Redesigning a minibinder for a YtkA-like domain

The target is a YtkA-like domain-containing protein.

Target sequence: MKLKFALLALALLLPSAAAHDTVNAGNAALEWHTDTNEKLQVDADTTLTLTLRVGERVLKAAECRCTLLLYPGAVSPRVRPSVLKTDTDADGNLTAVITVDKPGPYALVVDGRPLKLTDFAPFRATLNLTAAEDVYNN

Starting binder, a miniprotein of 86 residues: MDEYDNLEAYLAENYDDEIFEKIEIAKEKAYDEPLDNLKEFAKVLKKHSKDKKHFIEQLKLTVSESLDIKLGKKIAAKLLELYDKI

The predicted pose of the binder on its target:
């Protein structure tokens, strides 16, 4: 008795999701990540990187008059945000260094104004961030 | 003022928590456009401005932060008209 079918083990190559969260920003898409597992750290610096895309074109940080406002919790007129200092990385992406003093939810408002009115529509996007004392333990 | 495009950011860096809240709430209500809300925003903003020039500069930031620029300009024009009446 015999037979037959040699089933080769199918190696399924599942894509690893390196999760870069993306948020709609008017007619643009805003991709973001942090160097600390897509979270903020309590009492330590995290670098947030933002990439703005219109269609297939990646905009450089210098093409956006971008304002970044960090709210503890949710956006509210009753809460004064931190205004983040921004910079540009070697690839031209927008960066900010963020430190917070409490764990929990934060809202980051990204208010983008174009230098040229034809580059993108003005936008206000909100990123939902979480700060933890140990960014690898959810 | 030239380093700001956004009134919210200017207020956050230049005013304390109480004044930030009062101005932002009055601004939020003024986007409903009833005259009483526009008067209240003008009064609160005028109270916390050094002079008319400073008031006008803060109105320019209100316009540039607006996603509806036409509405933002309309509100700013109405507030400027109110400055000398309040």
């Amino acid at each position: 008795m015999k037979l037959k079918f040699a089933l080769l083990a199918l190696a399924l190559l599942l894509p690893s999701a390196a999760a870069h969260d993306t948020v709609n920003a008017g007619n643009a898409a805003l991709e973001w990540h942090t160097d600390t597992n897509e979270k903020l750290q309590v009492d330590a610096d995290t670098t947030l990187t933002l990439t703005l895309r219109v269609g297939e074109r990646v905009l450089k940080a210098a093409e956006c008059r971008c304002t970044l406002l960090l709210y503890p919790g949710a956006v509210s007129p009753r809460v004064r945000p931190s205004v983040l200092k921004t910079d540009t990385d070697a690839d031209g992406n927008l960066t900010a260094v963020i430190t917070v003093d409490k764990p929990g939810p934060y809202a980051l408002v990204v208010d983008g104004r174009p230098l040229k009115l034809t580059d993108f529509a003005p936008f206000r996007a909100t990123l939902n961030l979480t700060a933890a004392e140990d960014v690898y333990n959810n | 003022m030239d380093e700001y495009d956004n009134l919210e950011a200017y207020l956050a860096e230049n005013y304390d928590d109480e004044i930030f809240e009062k101005i932002e709430i009055a601004k939020e209500k003024a986007y409903d456009e009833p005259l009483d809300n526009l008067k209240e925003f003008a009064k609160v903003l005028k109270k916390h401005s050094k002079d008319k020039k400073h008031f006008i500069e803060q109105l320019k930031l209100t316009v540039s932060e607006s996603l509806d620029i036409k509405l933002g300009k309309k509100i700013a024009a109405k507030l400027l008209e109110l400055y000398d009446k309040i």

All structures and binding outcomes here are computed, and none has been measured.

Trial 1. Does arginine in place of the binder's Asp17 make it hold the target more firmly than the starting design does?

Result: No, predicted binding is far weaker, and no reliable bound structure emerges. Asp17, in helix 2, lies against the target's Arg80 and forms a salt bridge with it. Arginine removes that pairing and brings two positive charges together, which probably explains the loss.

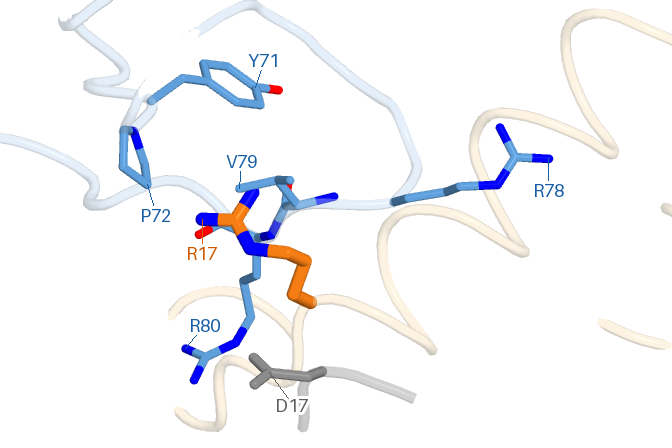
Arginine in place of Asp17, overlaid on the earlier pose near target Arg78, Val79 and Arg80, with the old side chain gray, the new one orange and target residues blue. Throughout, dashed lines are the polar contacts of just the one model drawn; a bond that most other predictions lack is treated as absent in the text.

Trial 2. Can a variant with aspartate in place of both Ser64 and Glu65 out-bind the starting design?

Result: No, it is predicted to fall short. Both helix 4 residues originally make backbone hydrogen bonds to the target's Arg113. Afterward, Asp64 only grazes that arginine and Asp65 has no lasting contact. Acids might seem suited to an arginine, but this pair apparently disturbs the backbone's fit.

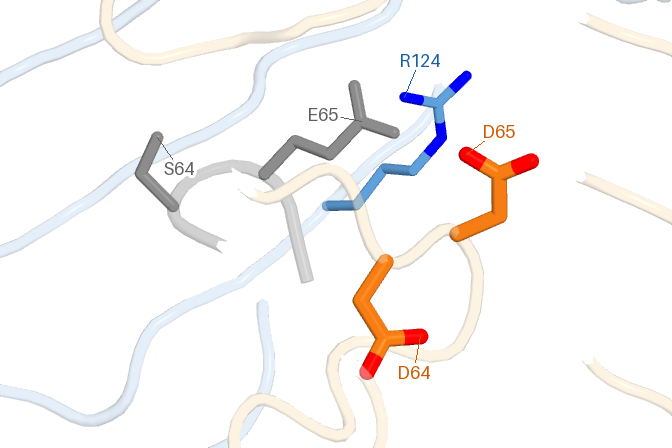
Aspartate in place of Ser64 and Glu65 near target Arg124, with the old binder overlaid on the new pose.

Trial 3. What is the effect on affinity of glutamate in place of Asp16, leucine in place of Phe20 and serine in place of Glu28?

Result: Strongly negative in the prediction, with no trustworthy pose. Asp16 and Glu28 only brush the target, whereas Phe20 in helix 2 rests on the target's Val79, Arg80 and Pro81. Losing that broad ring is the likeliest cause, though the substitutions are not tested separately.

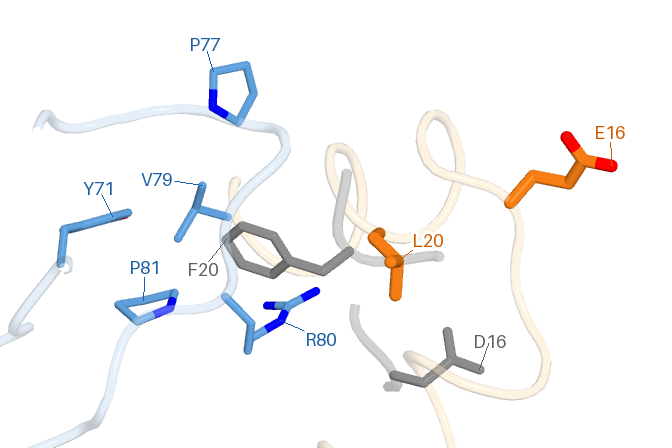
Leucine in place of Phe20 and glutamate in place of Asp16, with target Val79, Arg80 and Pro81.

Trial 4. Should we expect arginine in place of Ala9, asparagine in place of Asp17 and methionine in place of Glu28 to change binding?

Result: Yes, predicted binding is much worse, and the binder cannot be placed with confidence. Ala9 in helix 1 sits against the target's Val83, where arginine may be too bulky. Asparagine keeps roughly the shape of Asp17 but lacks the charge that pairs with target Arg80. Either could matter, and the marginal position 28 cannot be excluded.

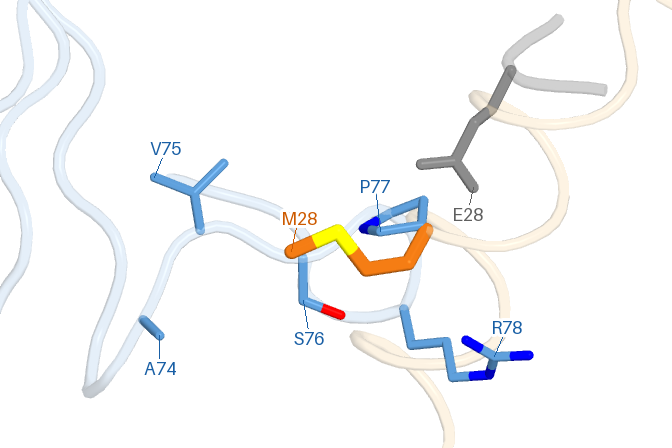
Methionine in place of Glu28, overlaid on the earlier pose beside target residues Ala74 to Arg78.

Trial 5. Which way does affinity shift with isoleucine in place of Asp5 and lysine in place of Leu67?

Result: Sharply downward, according to the model, which finds no dependable pose. The binder's Asp5 forms a salt bridge with target Arg65, which isoleucine cannot do. The binder's Leu67, in a loop, nestles against target Pro122, Phe123 and Arg124, where lysine would put a positive charge beside hydrophobic rings and an arginine. Both swaps look unfavorable, and their effects cannot be separated.

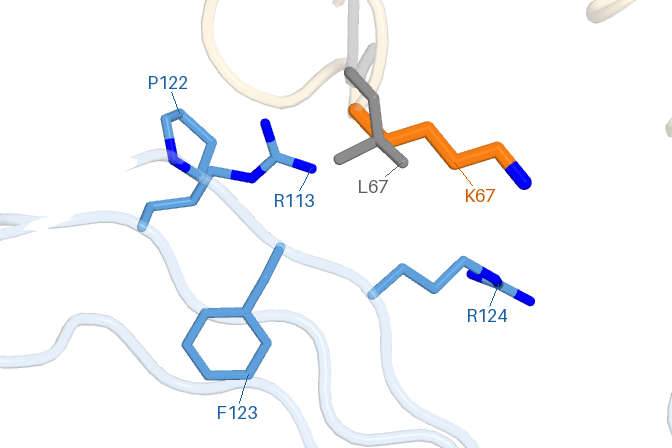
Lysine in place of Leu67, overlaid on the earlier pose with target Arg113, Pro122, Phe123 and Arg124.

Trial 6. Do threonine in place of Ile19 and asparagine in place of Ser66 leave the target more firmly bound than the starting design does?

Result: Yes, more firmly in the prediction, making this the best design so far, with both substitutions carried forward. Position 19 in helix 2 makes no steady contact before or after. Loop residue 66 gives up its backbone hydrogen bond to target Arg113, while binder Asp5 and Ala9 lose their packing against target Arg65 and Val83. The contacts do not explain the gain.

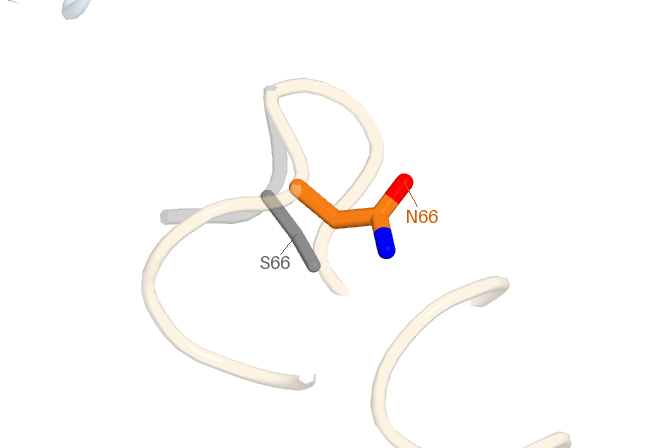
Asparagine in place of Ser66, with no target residue close enough to draw.

Trial 7. Can a variant with proline in place of Glu8 and glutamine in place of Tyr15 out-bind the best design so far?

Result: No, it is predicted to fall far short, without a credible bound structure. Glu8 in helix 1 touches the target's Leu69, hydrogen-bonds to its Tyr71 and forms a salt bridge with its Arg124. Proline cannot make those polar bonds and may also distort the helix. Tyr15 only skims target Arg80, but its replacement could contribute too.

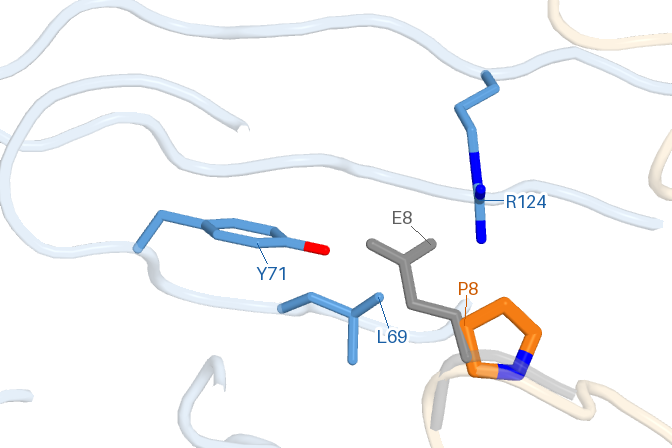
Proline in place of Glu8, with target Leu69, Tyr71 and Arg124.

Trial 8. Is the effect of phenylalanine in place of Thr62 on affinity positive, negative or null?

Result: Positive, as modelled, and Phe62 joins the best design so far. Neither side chain at this helix 4 position makes steady contact with the target. Elsewhere, binder Asp5 and Ala9 regain their packing, and Ala12 settles against target Arg80 while Asp17 keeps only its salt bridge there. The benefit seems indirect, perhaps from how the binder's helices fit together.

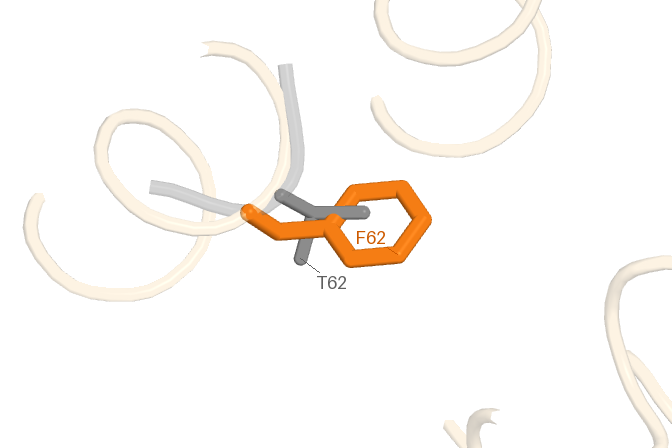
Phenylalanine in place of Thr62, with no target residue close enough to draw.

Trial 9. Should we expect glutamate in place of Asp17 to leave binding intact?

Result: No, predicted binding becomes far worse. Glu17 lies against target Arg80 but does not form the salt bridge. Binder Asp2 and Ala12 lose their backbone hydrogen bonds to target Arg65 and Arg80 respectively, although binder Tyr15 gains one to Arg80. The charge is unchanged and the side chain is just one carbon longer, so this site appears to need aspartate's reach as well as its charge.

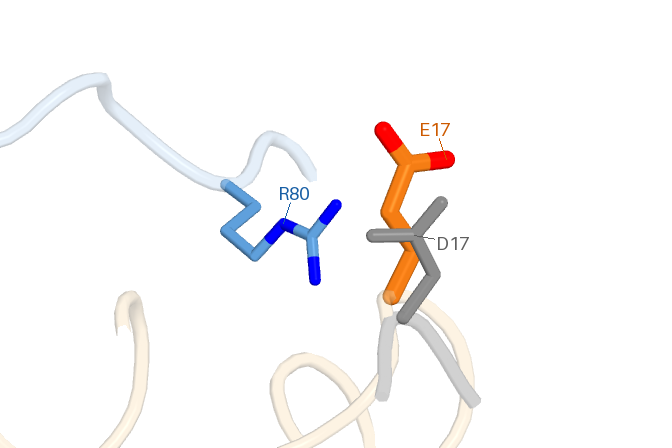
Glutamate in place of Asp17, with target Arg80.

Trial 10. In which direction does phenylalanine in place of Glu13 move affinity?

Result: Steeply downward in the prediction. Both side chains at this helix 1 position lean on the target's Val83. Binder Asn6 gains contact with target Thr67, but binder Asp2 loses its backbone hydrogen bond to target Arg65, and binder Ile25 comes away from target Arg78. A ring next to valine sounds reasonable, yet its bulk may shift the binder's seating.

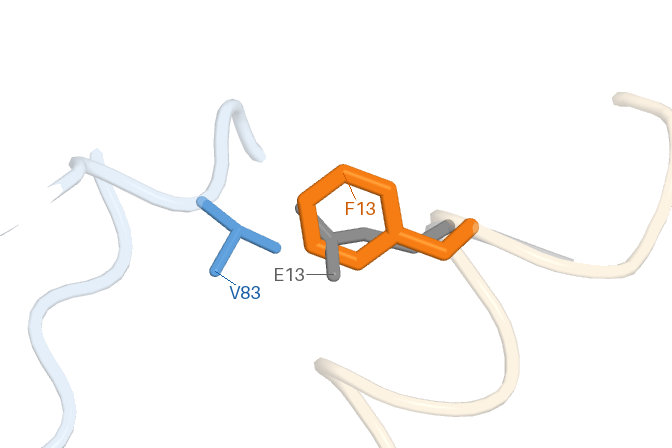
Phenylalanine in place of Glu13, with target Val83.

Trial 11. Is the target held more firmly with tyrosine in place of Asp2, methionine in place of Phe20 and lysine in place of Glu28?

Result: No, far less firmly by prediction, and the pose is uncertain. Flexible methionine may cover target Val79, Arg80 and Pro81 less well than a flat ring. The variant also alters Asp2, which had a backbone hydrogen bond to target Arg65, and adds positive charge near an arginine-rich loop of the target. No single substitution can be blamed.

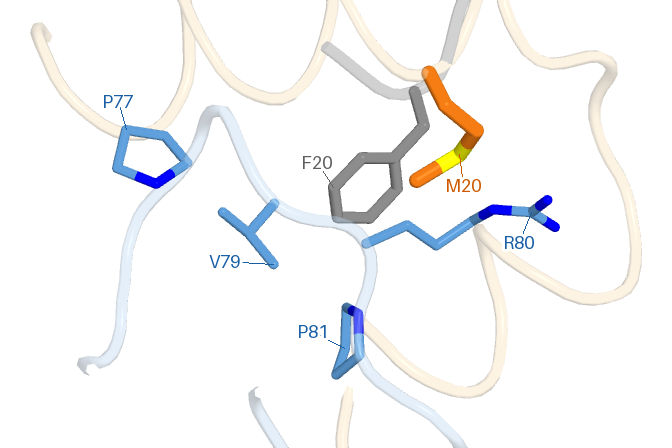
Methionine in place of Phe20, overlaid on the earlier pose with target Pro77, Val79, Arg80 and Pro81.

Trial 12. Can a variant with tyrosine in place of Phe20 and leucine in place of Gln58 out-bind the best design so far?

Result: Yes, it is predicted to, and both substitutions are kept. Tyr20 preserves the aromatic contact with target Val79, Arg80 and Pro81. Position 58 in helix 4 stays off the interface, and binder Ala12 loses its packing against target Arg80. Tyrosine seems tolerated, but the contacts do not reveal which substitution helps, or why.

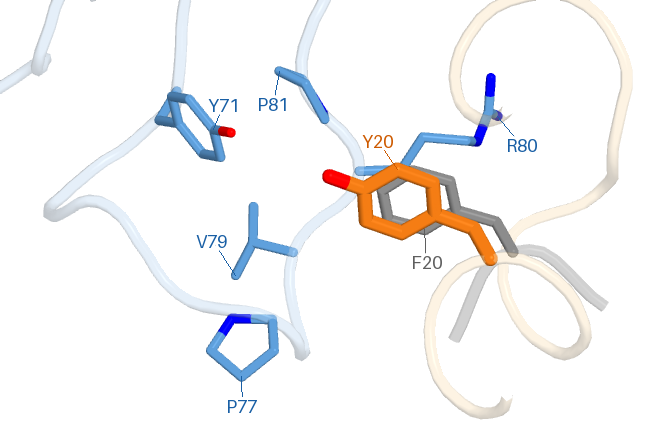
Tyrosine in place of Phe20, with target Tyr71, Val79, Arg80 and Pro81.

Trial 13. How do tryptophan in place of Ala12 and tyrosine in place of Asp17 affect affinity?

Result: The computed effect is strongly negative, with no convincing pose. Ala12 in helix 1 sits against target Pro81, close enough for a backbone hydrogen bond to target Arg80. Tryptophan may not fit there. Tyrosine also removes the Asp17 salt bridge, which could account for the drop by itself.

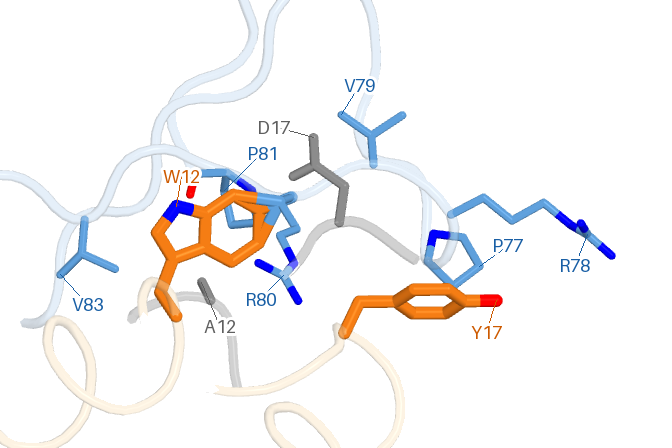
Tryptophan in place of Ala12 and tyrosine in place of Asp17, with target Arg80, Pro81 and Val83.

Trial 14. Should we expect binding to change with leucine in place of Tyr4, asparagine in place of Tyr20 and arginine in place of Ile25?

Result: Yes, it is predicted to become far worse, and the model cannot settle on a pose. Tyr4 hardly reaches target Arg65, but the other two positions lie on the target loop from Pro77 to Pro81. Asparagine removes the ring at 20, and arginine replaces Ile25's hydrophobic contact with target Pro77 and Arg78 with a potentially repulsive charge. Both plausibly contribute.

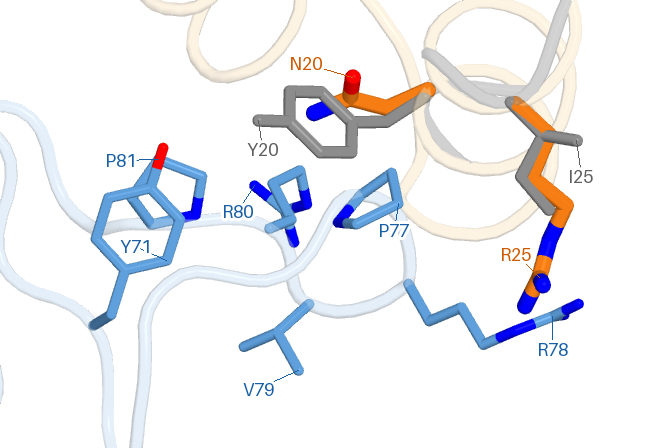
Asparagine in place of Tyr20 and arginine in place of Ile25, overlaid on the earlier pose with target residues Pro77 to Pro81.

Trial 15. Which way do tryptophan in place of Ser64 and serine in place of Glu65 shift affinity?

Result: Neither way, as predicted affinity is about the same, and the substitutions are not kept. Both positions retain their backbone hydrogen bonds to target Arg113. Trp64 adds packing against target Arg113 and Leu117, and Ser65 adds a backbone hydrogen bond to target Arg124. Binder Asn6, Ala12 and Asp17 also gain packing, but Glu8 loses its contacts with target Leu69, Tyr71 and Arg124. The gains and losses may cancel.

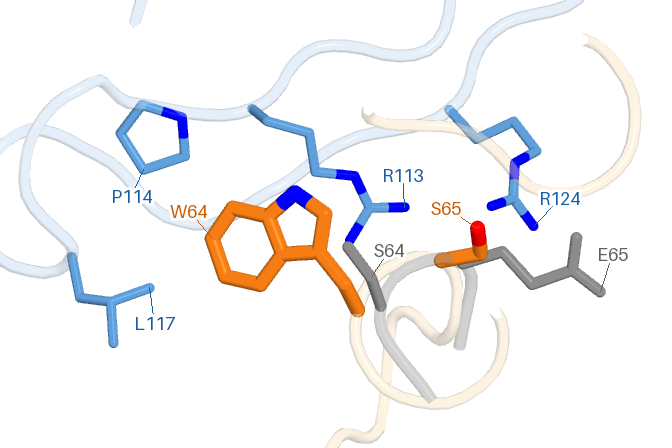
Tryptophan in place of Ser64 and serine in place of Glu65, with target Arg113, Leu117 and Arg124.

Trial 16. Does lysine in place of Glu65 give a firmer hold than the best design so far?

Result: No, the predicted hold is far weaker. Lys65 forms a salt bridge with target Asp111, but it loses the backbone hydrogen bond to target Arg113 and sits near the like charge of target Arg124. Binder Leu67 also leaves target Pro122, which binder Asn66 now touches. Repulsion and a displaced backbone probably outweigh the new salt bridge.

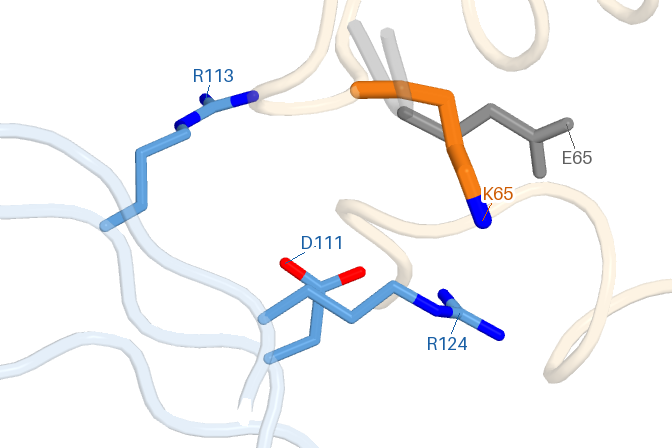
Lysine in place of Glu65, with target Asp111, Arg113 and Arg124.

Trial 17. Can a variant with isoleucine in place of Glu8, phenylalanine in place of Tyr20 and alanine in place of Glu21 out-bind the best design so far?

Result: Yes, the model says it can, and all three are kept. Ile8 gives up the polar bonds to target Tyr71 and Arg124 but offers target Leu69 a hydrophobic partner. Phe20 covers the same patch as tyrosine, and Ala21 in helix 2 still touches target Arg78 without the former salt bridge. Elsewhere, binder Asn6 gains a hydrogen bond to target Thr67, Asp17 regains packing on target Arg80, and Glu65 adds a backbone hydrogen bond to target Arg124. A better overall fit may compensate for the lost salt bridges, though no substitution can be credited alone.

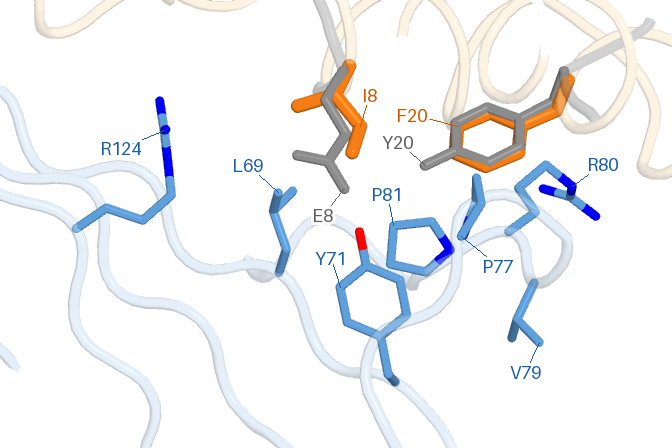
Phenylalanine in place of Tyr20 and isoleucine in place of Glu8, with target Leu69, Tyr71, Val79, Arg80, Pro81 and Arg124.

This is the best design overall, predicted to bind far better than the start and with a confidently modelled interface. It carries Ile8, Thr19, Ala21, Leu58, Phe62 and Asn66, with position 20 back to phenylalanine.

Final sequence: MDEYDNLIAYLAENYDDETFAKIEIAKEKAYDEPLDNLKEFAKVLKKHSKDKKHFIELLKLFVSENLDIKLGKKIAAKLLELYDKI

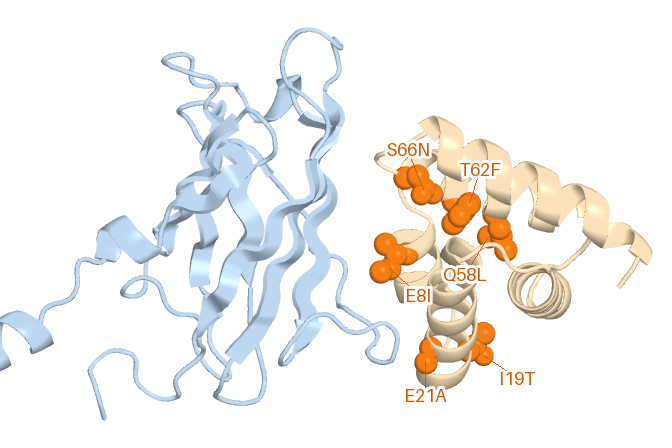
The final complex, with the target pale blue, the binder pale orange and side chains that differ from the start as orange spheres.

The predictions favor a binder that fits closely around the target's loop from Pro77 to Pro81. The clearest preference is for aspartate at binder position 17, paired with target Arg80, where even glutamate fares badly. An aromatic ring at 20 and a small residue at 12 also appear to suit this loop, though their alternatives were only tried in combinations. Binder Ala21, Glu24 and Ile25 complete the contact with target Pro77 and Arg78.

Along the target's strands, the favored design pairs binder Asp5 with Arg65, Asn6 with Thr67, Ile8 with Leu69, Glu13 with Val83, and hydrophobic Leu67 with Phe123 and the adjoining Pro122. Binder positions 64 and 65 seem to need side chains that let their backbone bond to target Arg113. The salt bridges from binder positions 8 and 21 appear dispensable, and changes away from the interface, such as Phe62, can help.

The predictions argue against positive charge facing the target's arginines, especially at binder positions 17 and 65, against phenylalanine at 13, and against paired aspartates at 64 and 65. Proline at 8 is also suspect, though it was never tested alone.